The surface our binder covers is made of helices, strands and adjoining loops, and it is rich in arginine and lysine, with a patch of tyrosine, isoleucine and alanine alongside. It belongs to an AlpA family transcriptional regulator from Camelimonas.

Here is the target, possibly one domain of the protein: MNHYEKIPQTKSERDVSAPACGAYAVRLPEAMRRTGLGRSTLYRAIAAGSLRSIKVGKCRLFRITDIEAFLEGSANG

Here is our starting binder, a nanobody of 121 residues: QVQLVETGGGLVQPGGSLRLSCAASGFDFRYYLMGWARQVPGKGLEWVSYIDPFGETDYQDSVKGRFTISRDNAKSTVYLQMNSLKPEDTAVYYCATSDDGYYDYYAFDSWGQGTQVTVSS

Modelled complex:
């Protein structure tokens, strides 16, 4: 266990340092931004099975294609 | 404004139990990952446990099998049941939350003020 680390840095510091090029999957804040939908709506969609998410390591991610499929299904519904 | 208020700390003998509570306000608790971290005297902050909005949990290896995290969405409260306590569990325990679904120790965005747990004979 790394005992020298302070309480985690702000989200903006983490986001600035993260590589973004070539991403085929996004975290929740970007999924909210790309869909225009709020946190509660996306979580209800995950629970209902209409929006697929995946876990990679300690991250919950949304593949861009799954976001697109969710939006297409919602528009057709 | 997010507020997290921890209670339930105290002095307990080795082998004893405590239950920590964290009352949350200022956000829609149902849709946030909640967790516990601890500051061991003279050492850095280390994560202890988390529970996500779907009820999935994980624990640091040193507490697995002894600690149980749970949440009550109706009360906007997260709990940490600590059993078989050891002197090495002595720390200030912090409740924390993350708004991006990322659950290692650098993802927590908001923290409580902490509650002291002391395990000593």
């Amino acid at each position: 266990m790394n005992h020298y680390e302070k309480i985690p840095q702000t989200k903006s510091e983490r986001d600035v340092s993260a590589p973004a090029c070539g991403a085929y999957a996004v975290r929740l804040p970007e999924a909210m931004r790309r869909t225009g939908l709020g946190r509660s709506t996306l979580y209800r969609a995950i629970a209902a099975g209409s929006l697929r998410s995946i876990k990679v390591g300690k991250c919950r991610l949304f593949r861009i294609t799954d976001i697109e499929a969710f939006l297409e299904g919602s528009a057709n519904g | 404004q997010v507020q997290l208020v921890e209670t339930g700390g105290g002095l307990v003998q080795p082998g004893g139990s405590l239950r920590l509570s964290c009352a949350a306000s200022g956000f829609d608790f149902r849709y946030y990952l909640m967790g516990w971290a601890r500051q061991v005297p003279g050492k850095g902050l280390e994560w202890v446990s988390y529970i996500d909005p779907f009820g999935e949990t994980d624990y640091q290896d040193s507490v697995k099998g002894r600690f149980t995290i749970s949440r009550d969405n109706a009360k906007s409260t997260v709990y940490l049941q600590m059993n078989s306590l050891k002197p090495e569990d002595t720390a200030v325990y912090y409740c924390a939350t993350s708004d991006d679904g990322y659950y290692d120790y650098y993802a927590f965005d908001s923290w409580g003020q902490g509650t002291q747990v002391t395990v000593s004979s």

Numbering runs sequentially along each chain, not by an antibody scheme. Every structure and outcome here is computed, and none is measured. Each mutant is made from the best design so far, the incumbent, and compared with it.

## Mutant 1

We begin in CDR3 with Tyr106→Met/Asp109→His. The starting binder has no reliable placement on the target, so we cannot assign contacts. This variant is predicted to bind about as tightly as the incumbent. Its placement is also uncertain, and we keep the original.

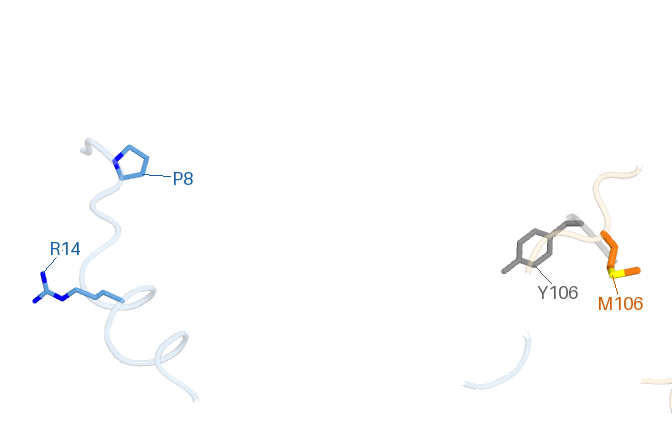
Tyr106→Met with target Pro8 and Arg14; close-ups show the old side chain in gray, the new in orange and target residues in blue. In every panel, a dashed line is a polar contact in that particular model; some don't hold up in repeat predictions, and the text doesn't count them.

## Mutant 2

Next is Asp100→Leu, at another CDR3 position with unknown contacts. The predicted effect on binding is negative. The aspartate may suit this basic surface, but without a trustworthy pose that is a guess.

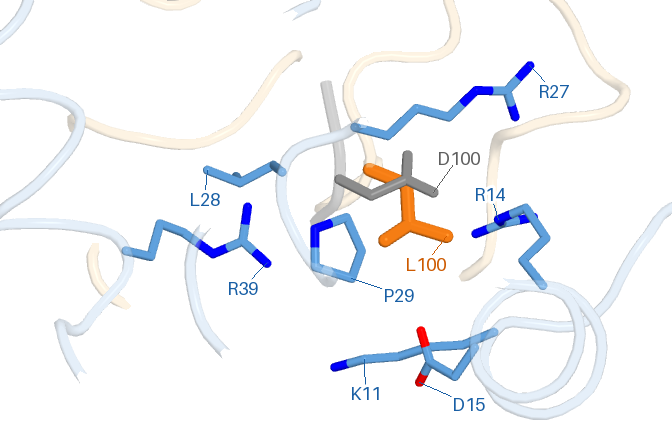
Asp100→Leu with target residues including Lys11, Arg27 and Pro29.

## Mutant 3

Gly101→Asp/Tyr106→Asp adds acids to CDR3, again with no known contacts beforehand. Against the incumbent, the pair raises predicted affinity, and we carry both forward.

A credible pose now appears. Binder Asp101 hydrogen-bonds to target Tyr43 and lies against target Arg60, forming a salt bridge and a backbone-to-backbone hydrogen bond with it. Binder Asp106 finds no lasting partner, so position 101 is the likelier contributor, though neither is tested alone.

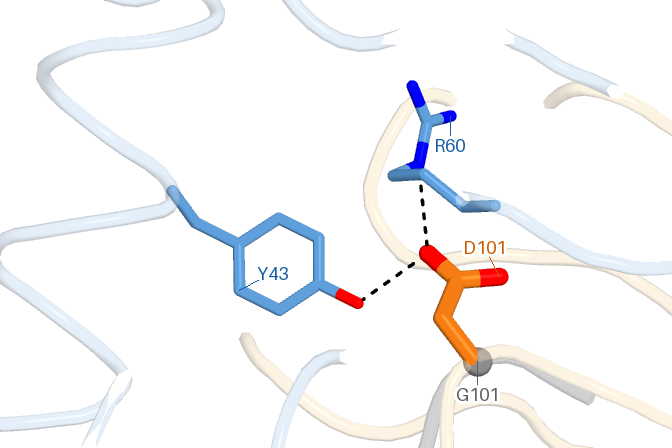
Gly101→Asp with target Tyr43 and Arg60.

## Mutant 4

Now consider Phe54→Ile/Ala107→Gly. The CDR2 phenylalanine rests on target Tyr43, Ile46, Ala47 and Arg60, while the CDR3 alanine has no consistent contact. Predicted binding improves greatly, giving us a new incumbent.

The binder shifts. Its Ile54 keeps the hydrophobic patch but leaves target Arg60, which gains a salt bridge to binder Glu56. Target Lys11 now meets the binder through a backbone hydrogen bond at Gly107, a salt bridge to Asp100 and packing with Asp109. Smaller residues may let the charges pair up, but we cannot divide the credit.

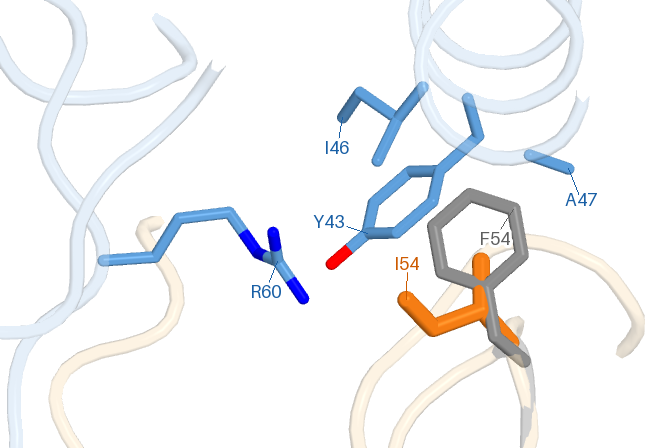
Phe54→Ile with target Tyr43, Ile46, Ala47 and Arg60, the old binder laid onto the new pose.

## Mutant 5

We make the substitution Tyr105→Val, at a CDR3 residue with no stable hold on the target. The predicted outcome for binding is an improvement, and we keep it. Valine has no regular partner either, so the contacts do not explain the gain.

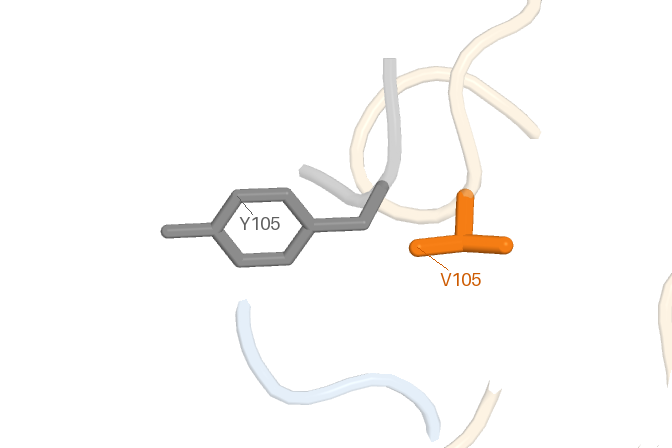
Tyr105→Val, with no target residue near enough to draw.

## Mutant 6

In Glu56→Tyr/Asp99→Ile, we replace a CDR2 glutamate bridging to target Lys55 and Arg60, and a CDR3 aspartate with a backbone hydrogen bond to target Arg39. This variant is predicted to bind less tightly than the incumbent.

Isoleucine keeps the backbone bond, but tyrosine only grazes Arg60. Binder Asp52 also loses its bridge to Lys55, although binder Tyr102 gains contact with target Lys58. Lost charge pairing is the likely cost.

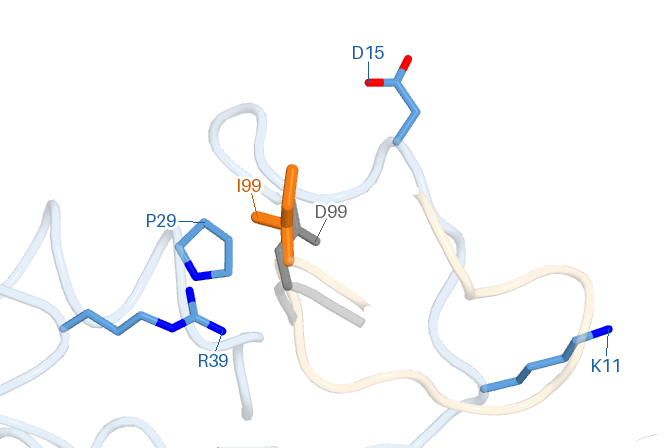
Asp99→Ile with target Lys11, Asp15, Pro29 and Arg39.

## Mutant 7

Take Asp52→His/Tyr103→Glu. The CDR2 aspartate forms salt bridges with target Lys55 and Arg60; the CDR3 tyrosine lies against target Lys58, their backbones hydrogen-bonded. The predicted effect on binding is strongly negative. No dependable pose remains, and either substitution could be responsible.

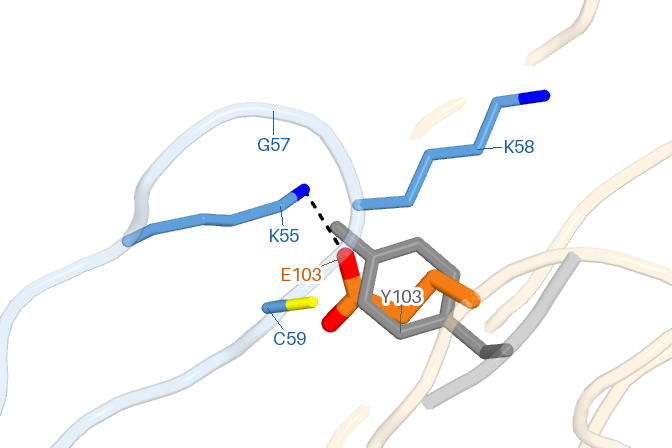
Tyr103→Glu with target Lys55, Gly57, Lys58 and Cys59.

## Mutant 8

Here we have Ile54→Phe/Asp58→Glu/Asp106→His. The isoleucine sits on target Tyr43 and Ala47, binder Asp58 in CDR2 lacks a steady partner, and binder Asp106 brushes target Arg14. Together, the substitutions sharply lower predicted affinity.

Phenylalanine again reaches target Ile46 and Arg60 as well, glutamate stays unengaged, and histidine skims target Gln9. The pose moves, and binder Tyr50 loses its hydrogen bond to target Lys55, binder Asp101 its backbone bond to Arg60, and binder Tyr102 its packing on target Arg27. Together with mutant 4, this suggests the ring is too bulky here.

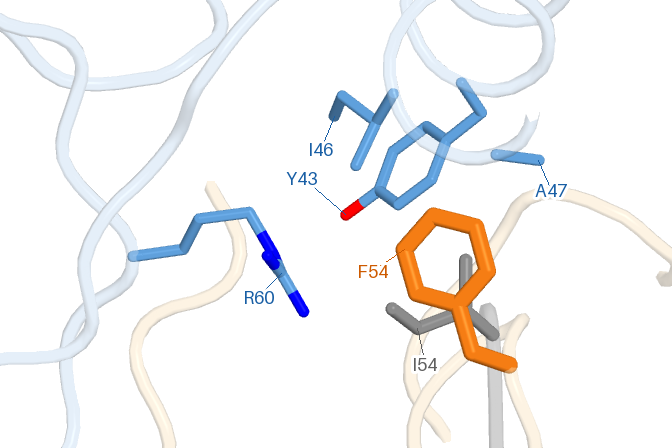
Ile54→Phe with target Tyr43, Ile46, Ala47 and Arg60.

## Mutant 9

Asp52→Glu/Asp99→Met/Gly107→Thr alters, respectively, an acid paired with target Lys55 and Arg60 and residues making backbone bonds to target Arg39 and Lys11. Predicted binding worsens greatly.

Glutamate keeps the bridges, but both backbone bonds disappear. In the shifted pose, binder Ile54 trades target Ala47 for Arg60, and binder Glu56 loses Lys55, among other exchanges. The longer acid or the loss of glycine's flexibility may disturb the fit.

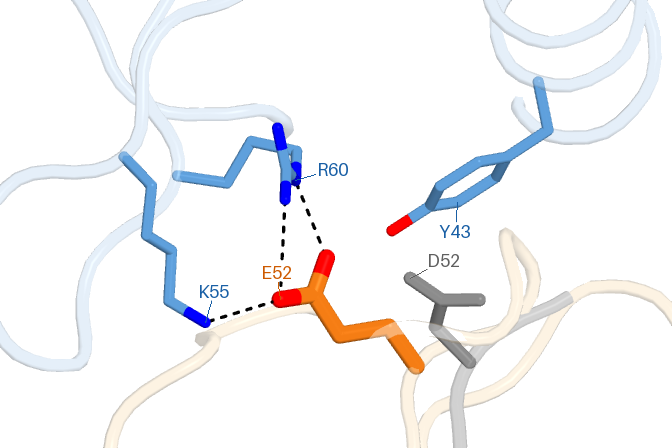
Asp52→Glu with target Tyr43, Lys55 and Arg60.

## Mutant 10

We turn to Tyr32→Leu/Asp99→Leu/Asp104→Asn. The CDR1 tyrosine leans on target Arg39 and hydrogen-bonds to it, binder Asp99 makes its backbone bond there, and Asp104 in CDR3 touches target Lys58. The predicted outcome for binding is a steep decline. The binder can no longer be placed reliably, perhaps because it sheds both negative charge and an aromatic partner for arginine.

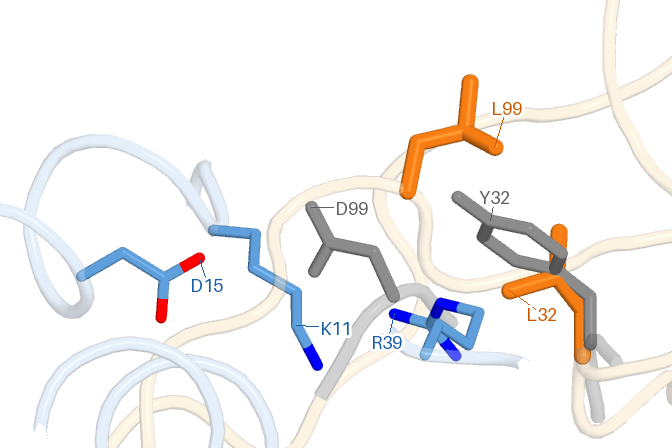
Asp99→Leu and Tyr32→Leu with target Lys11, Asp15 and Arg39, the mutant laid onto the earlier pose.

## Mutant 11

In Asp100→Tyr/Asp104→Tyr, the first aspartate bridges to target Lys11 and Arg27 and rests against Arg27 and Pro29; the second contacts target Lys58. This variant is predicted to bind far less tightly.

The tyrosines retain only Pro29 and Lys58, and binder Ile54 leaves target Tyr43. Neutral rings cannot replace salt bridges, which probably accounts for part of the drop.

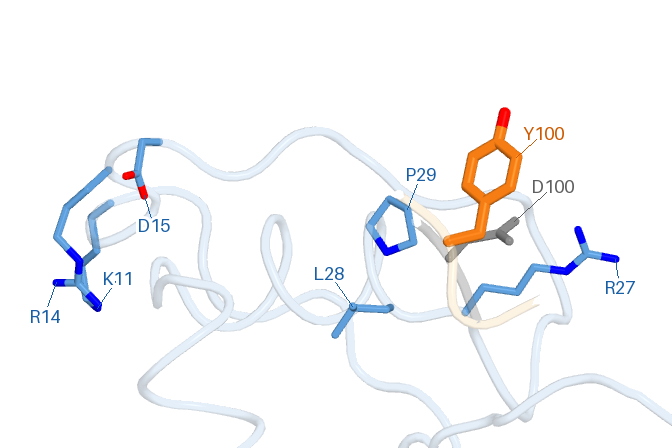
Asp100→Tyr with target residues including Lys11, Arg27 and Pro29.

## Mutant 12

Tyr102→Ala removes a CDR3 ring lying against target Arg27 and Cys59. The computed effect on binding is negative. Alanine reaches only Cys59, and although binder Asp101 gains a bridge to target Arg39, the lost packing appears to matter more.

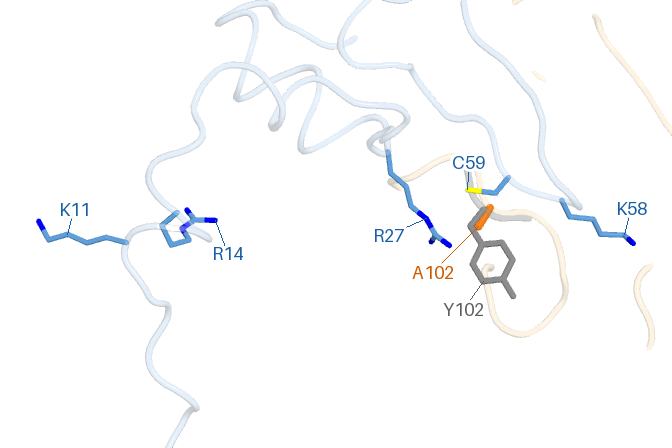
Tyr102→Ala with target residues including Arg27 and Cys59.

## Mutant 13

Tyr102→Gln/Tyr103→Val replaces that same ring and its neighbour, which engages target Lys58. Relative to the incumbent, this greatly lowers expected affinity.

Glutamine still touches target Arg27 and Cys59, and valine touches Lys58 but without the backbone bond. Binder Asp101 loses its backbone bond and bridge to target Arg60, pairing with target Arg39 instead. The loop seems to have slipped along the target's backbone.

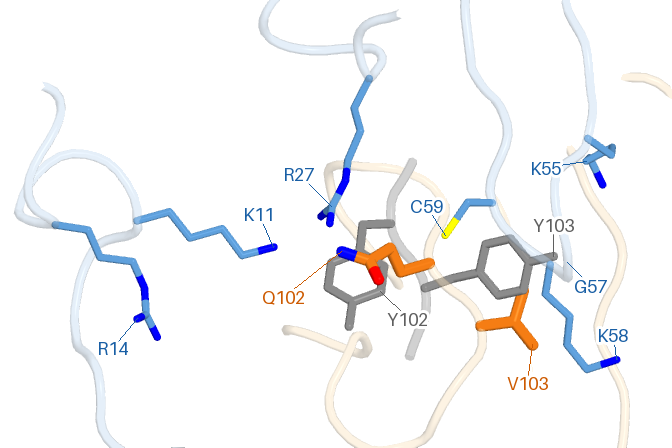
Tyr102→Gln/Tyr103→Val with target residues including Arg27, Lys58 and Cys59.

## Mutant 14

With Pro53→Asp/Gly107→Ser, we change a CDR2 proline resting on target Tyr43 and the glycine bonded to target Lys11. Modelled binding worsens markedly, and no convincing pose emerges. Proline and glycine both influence backbone shape, so altered loop geometry may outweigh the added negative charge.

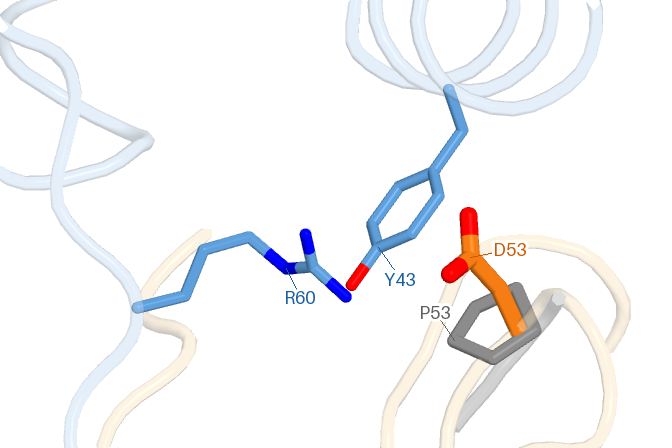
Pro53→Asp with target Tyr43 and Arg60, the mutant laid onto the earlier pose.

## Mutant 15

Now we change just the tyrosine that packs and pairs backbones with target Lys58: Tyr103→Asp. The predicted outcome for binding is a large decline.

Aspartate touches Lys58 but forms neither the backbone bond nor a salt bridge. Binder Glu56 loses its bridge to target Lys55, and binder Asp100 its packing on target Arg27. The ring may position the loop in a way that charge cannot.

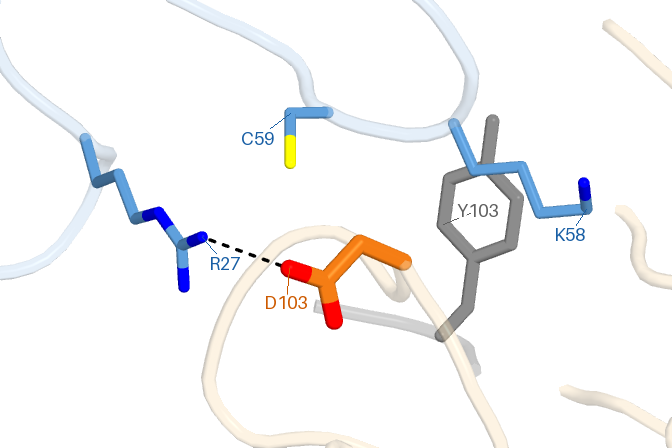
Tyr103→Asp with target Arg27, Lys58 and Cys59, the old binder laid onto the new pose.

## Mutant 16

Asp100→Thr/Gly107→Asp moves an acid along CDR3, from a position contacting target Lys11, Arg27 and Pro29 to one with a backbone bond to Lys11. This variant is predicted to bind much less tightly. Its pose is unresolved, but with net charge unchanged, the acid's location or the glycine itself seems to matter.

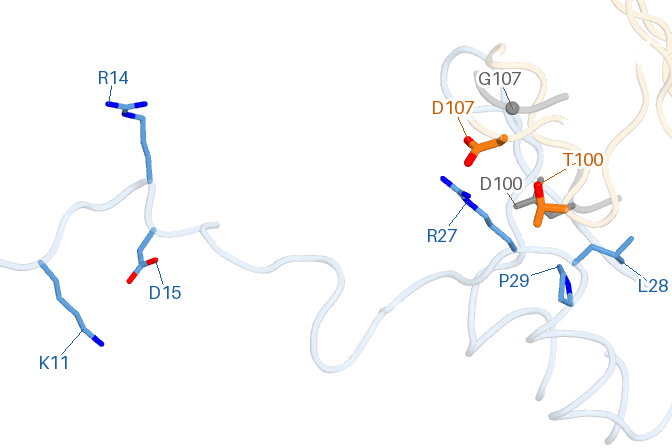
Asp100→Thr/Gly107→Asp with target residues including Lys11, Arg27 and Pro29.

## Mutant 17

Asp104→Glu lengthens the acid lying against target Lys58. The predicted effect on binding is negative. Yet glutamate keeps that contact and adds a salt bridge, while binder Tyr31 gains a hydrogen bond to target Arg44. These contacts leave the decline unexplained.

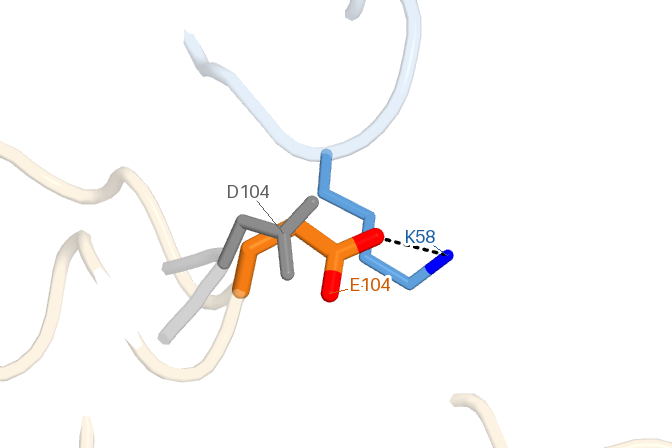
Asp104→Glu with target Lys58.

## Mutant 18

Tyr103→Leu puts an aliphatic side chain in place of the ring on target Lys58. Against the incumbent, it lowers predicted affinity substantially.

Leucine scarcely reaches Lys58, and the backbone bond is gone. Binder Asp104 also leaves Lys58, binder Ile54 leaves target Ala47, and binder Asp101 loses its backbone bond to target Arg60. Hydrophobicity alone apparently cannot seat this loop.

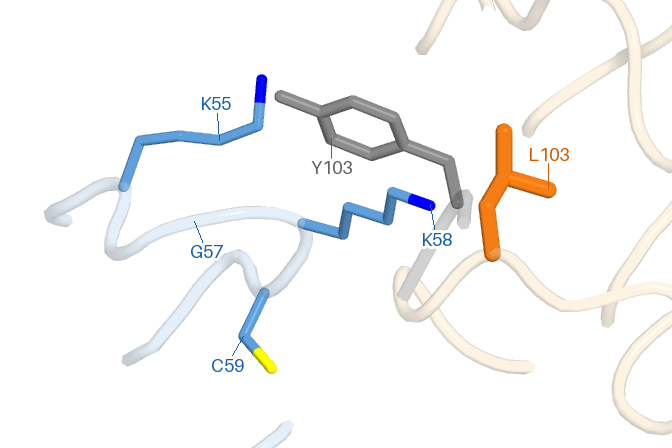
Tyr103→Leu with target Lys55, Gly57, Lys58 and Cys59.

## Mutant 19

Consider Tyr31→Leu/Asp99→Tyr/Asp109→Glu. The CDR1 tyrosine covers target Arg39, Ser40 and Tyr43; both it and binder Asp99 make backbone bonds to Arg39; and binder Asp109 touches target Lys11. Predicted binding improves, and we keep all three.

Both backbone bonds survive, leucine still covers Arg39 and Ser40 but not Tyr43, and glutamate has no persistent contact. Nothing here explains the gain or singles out a substitution.

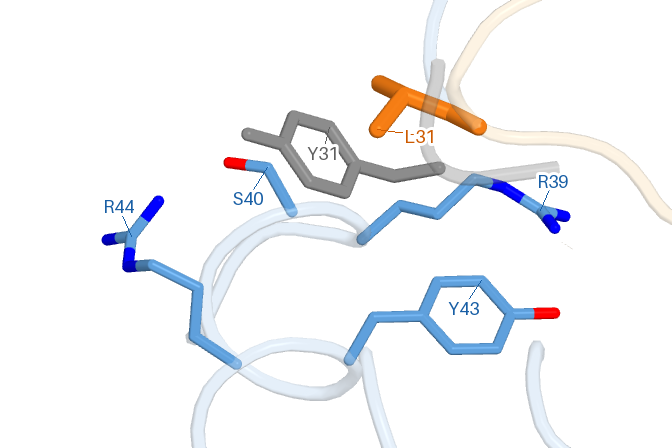
Tyr31→Leu with target Arg39, Ser40, Tyr43 and Arg44.

## What this target wants

Mutant 19 is our best design, predicted to bind far better than the start. It carries Tyr31→Leu/Phe54→Ile/Asp99→Tyr/Gly101→Asp/Tyr105→Val/Tyr106→Asp/Ala107→Gly/Asp109→Glu.

Here is its sequence: QVQLVETGGGLVQPGGSLRLSCAASGFDFRLYLMGWARQVPGKGLEWVSYIDPIGETDYQDSVKGRFTISRDNAKSTVYLQMNSLKPEDTAVYYCATSYDDYYDVDGFESWGQGTQVTVSS

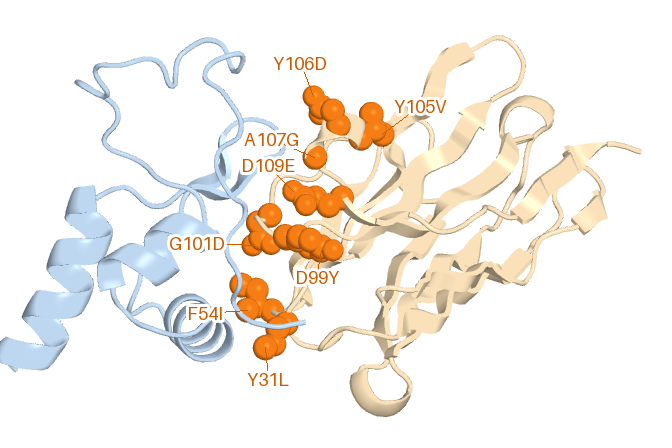
The final complex, with the target pale blue, the binder pale orange and side chains that differ from the start as orange spheres.

The predictions favor precisely placed acids: binder Asp100 at target Arg27, binder Asp101 at target Arg60 and Tyr43, and binder Asp52 and Glu56 around target Lys55 and Arg60. They also favor tyrosines at binder positions 102 and 103, the first against target Arg27 and Cys59, the second against target Lys58 with their backbones paired. Single substitutions support both rings, especially Tyr103.

With less certainty, since these positions change only in combination, they favor binder Pro53 and Ile54 on the patch around target Tyr43, binder Tyr32 against target Arg39, and glycine at binder position 107. Binder positions 31 and 99 can keep their backbone bonds with different side chains.

What the predictions disfavor in the binder is stripping the paired acids, replacing Tyr102 or Tyr103, or enlarging positions 54 and 107. Even lengthening Asp104 to gain a salt bridge lowers predicted affinity, so on this basic surface an extra charge pair is no guarantee of progress.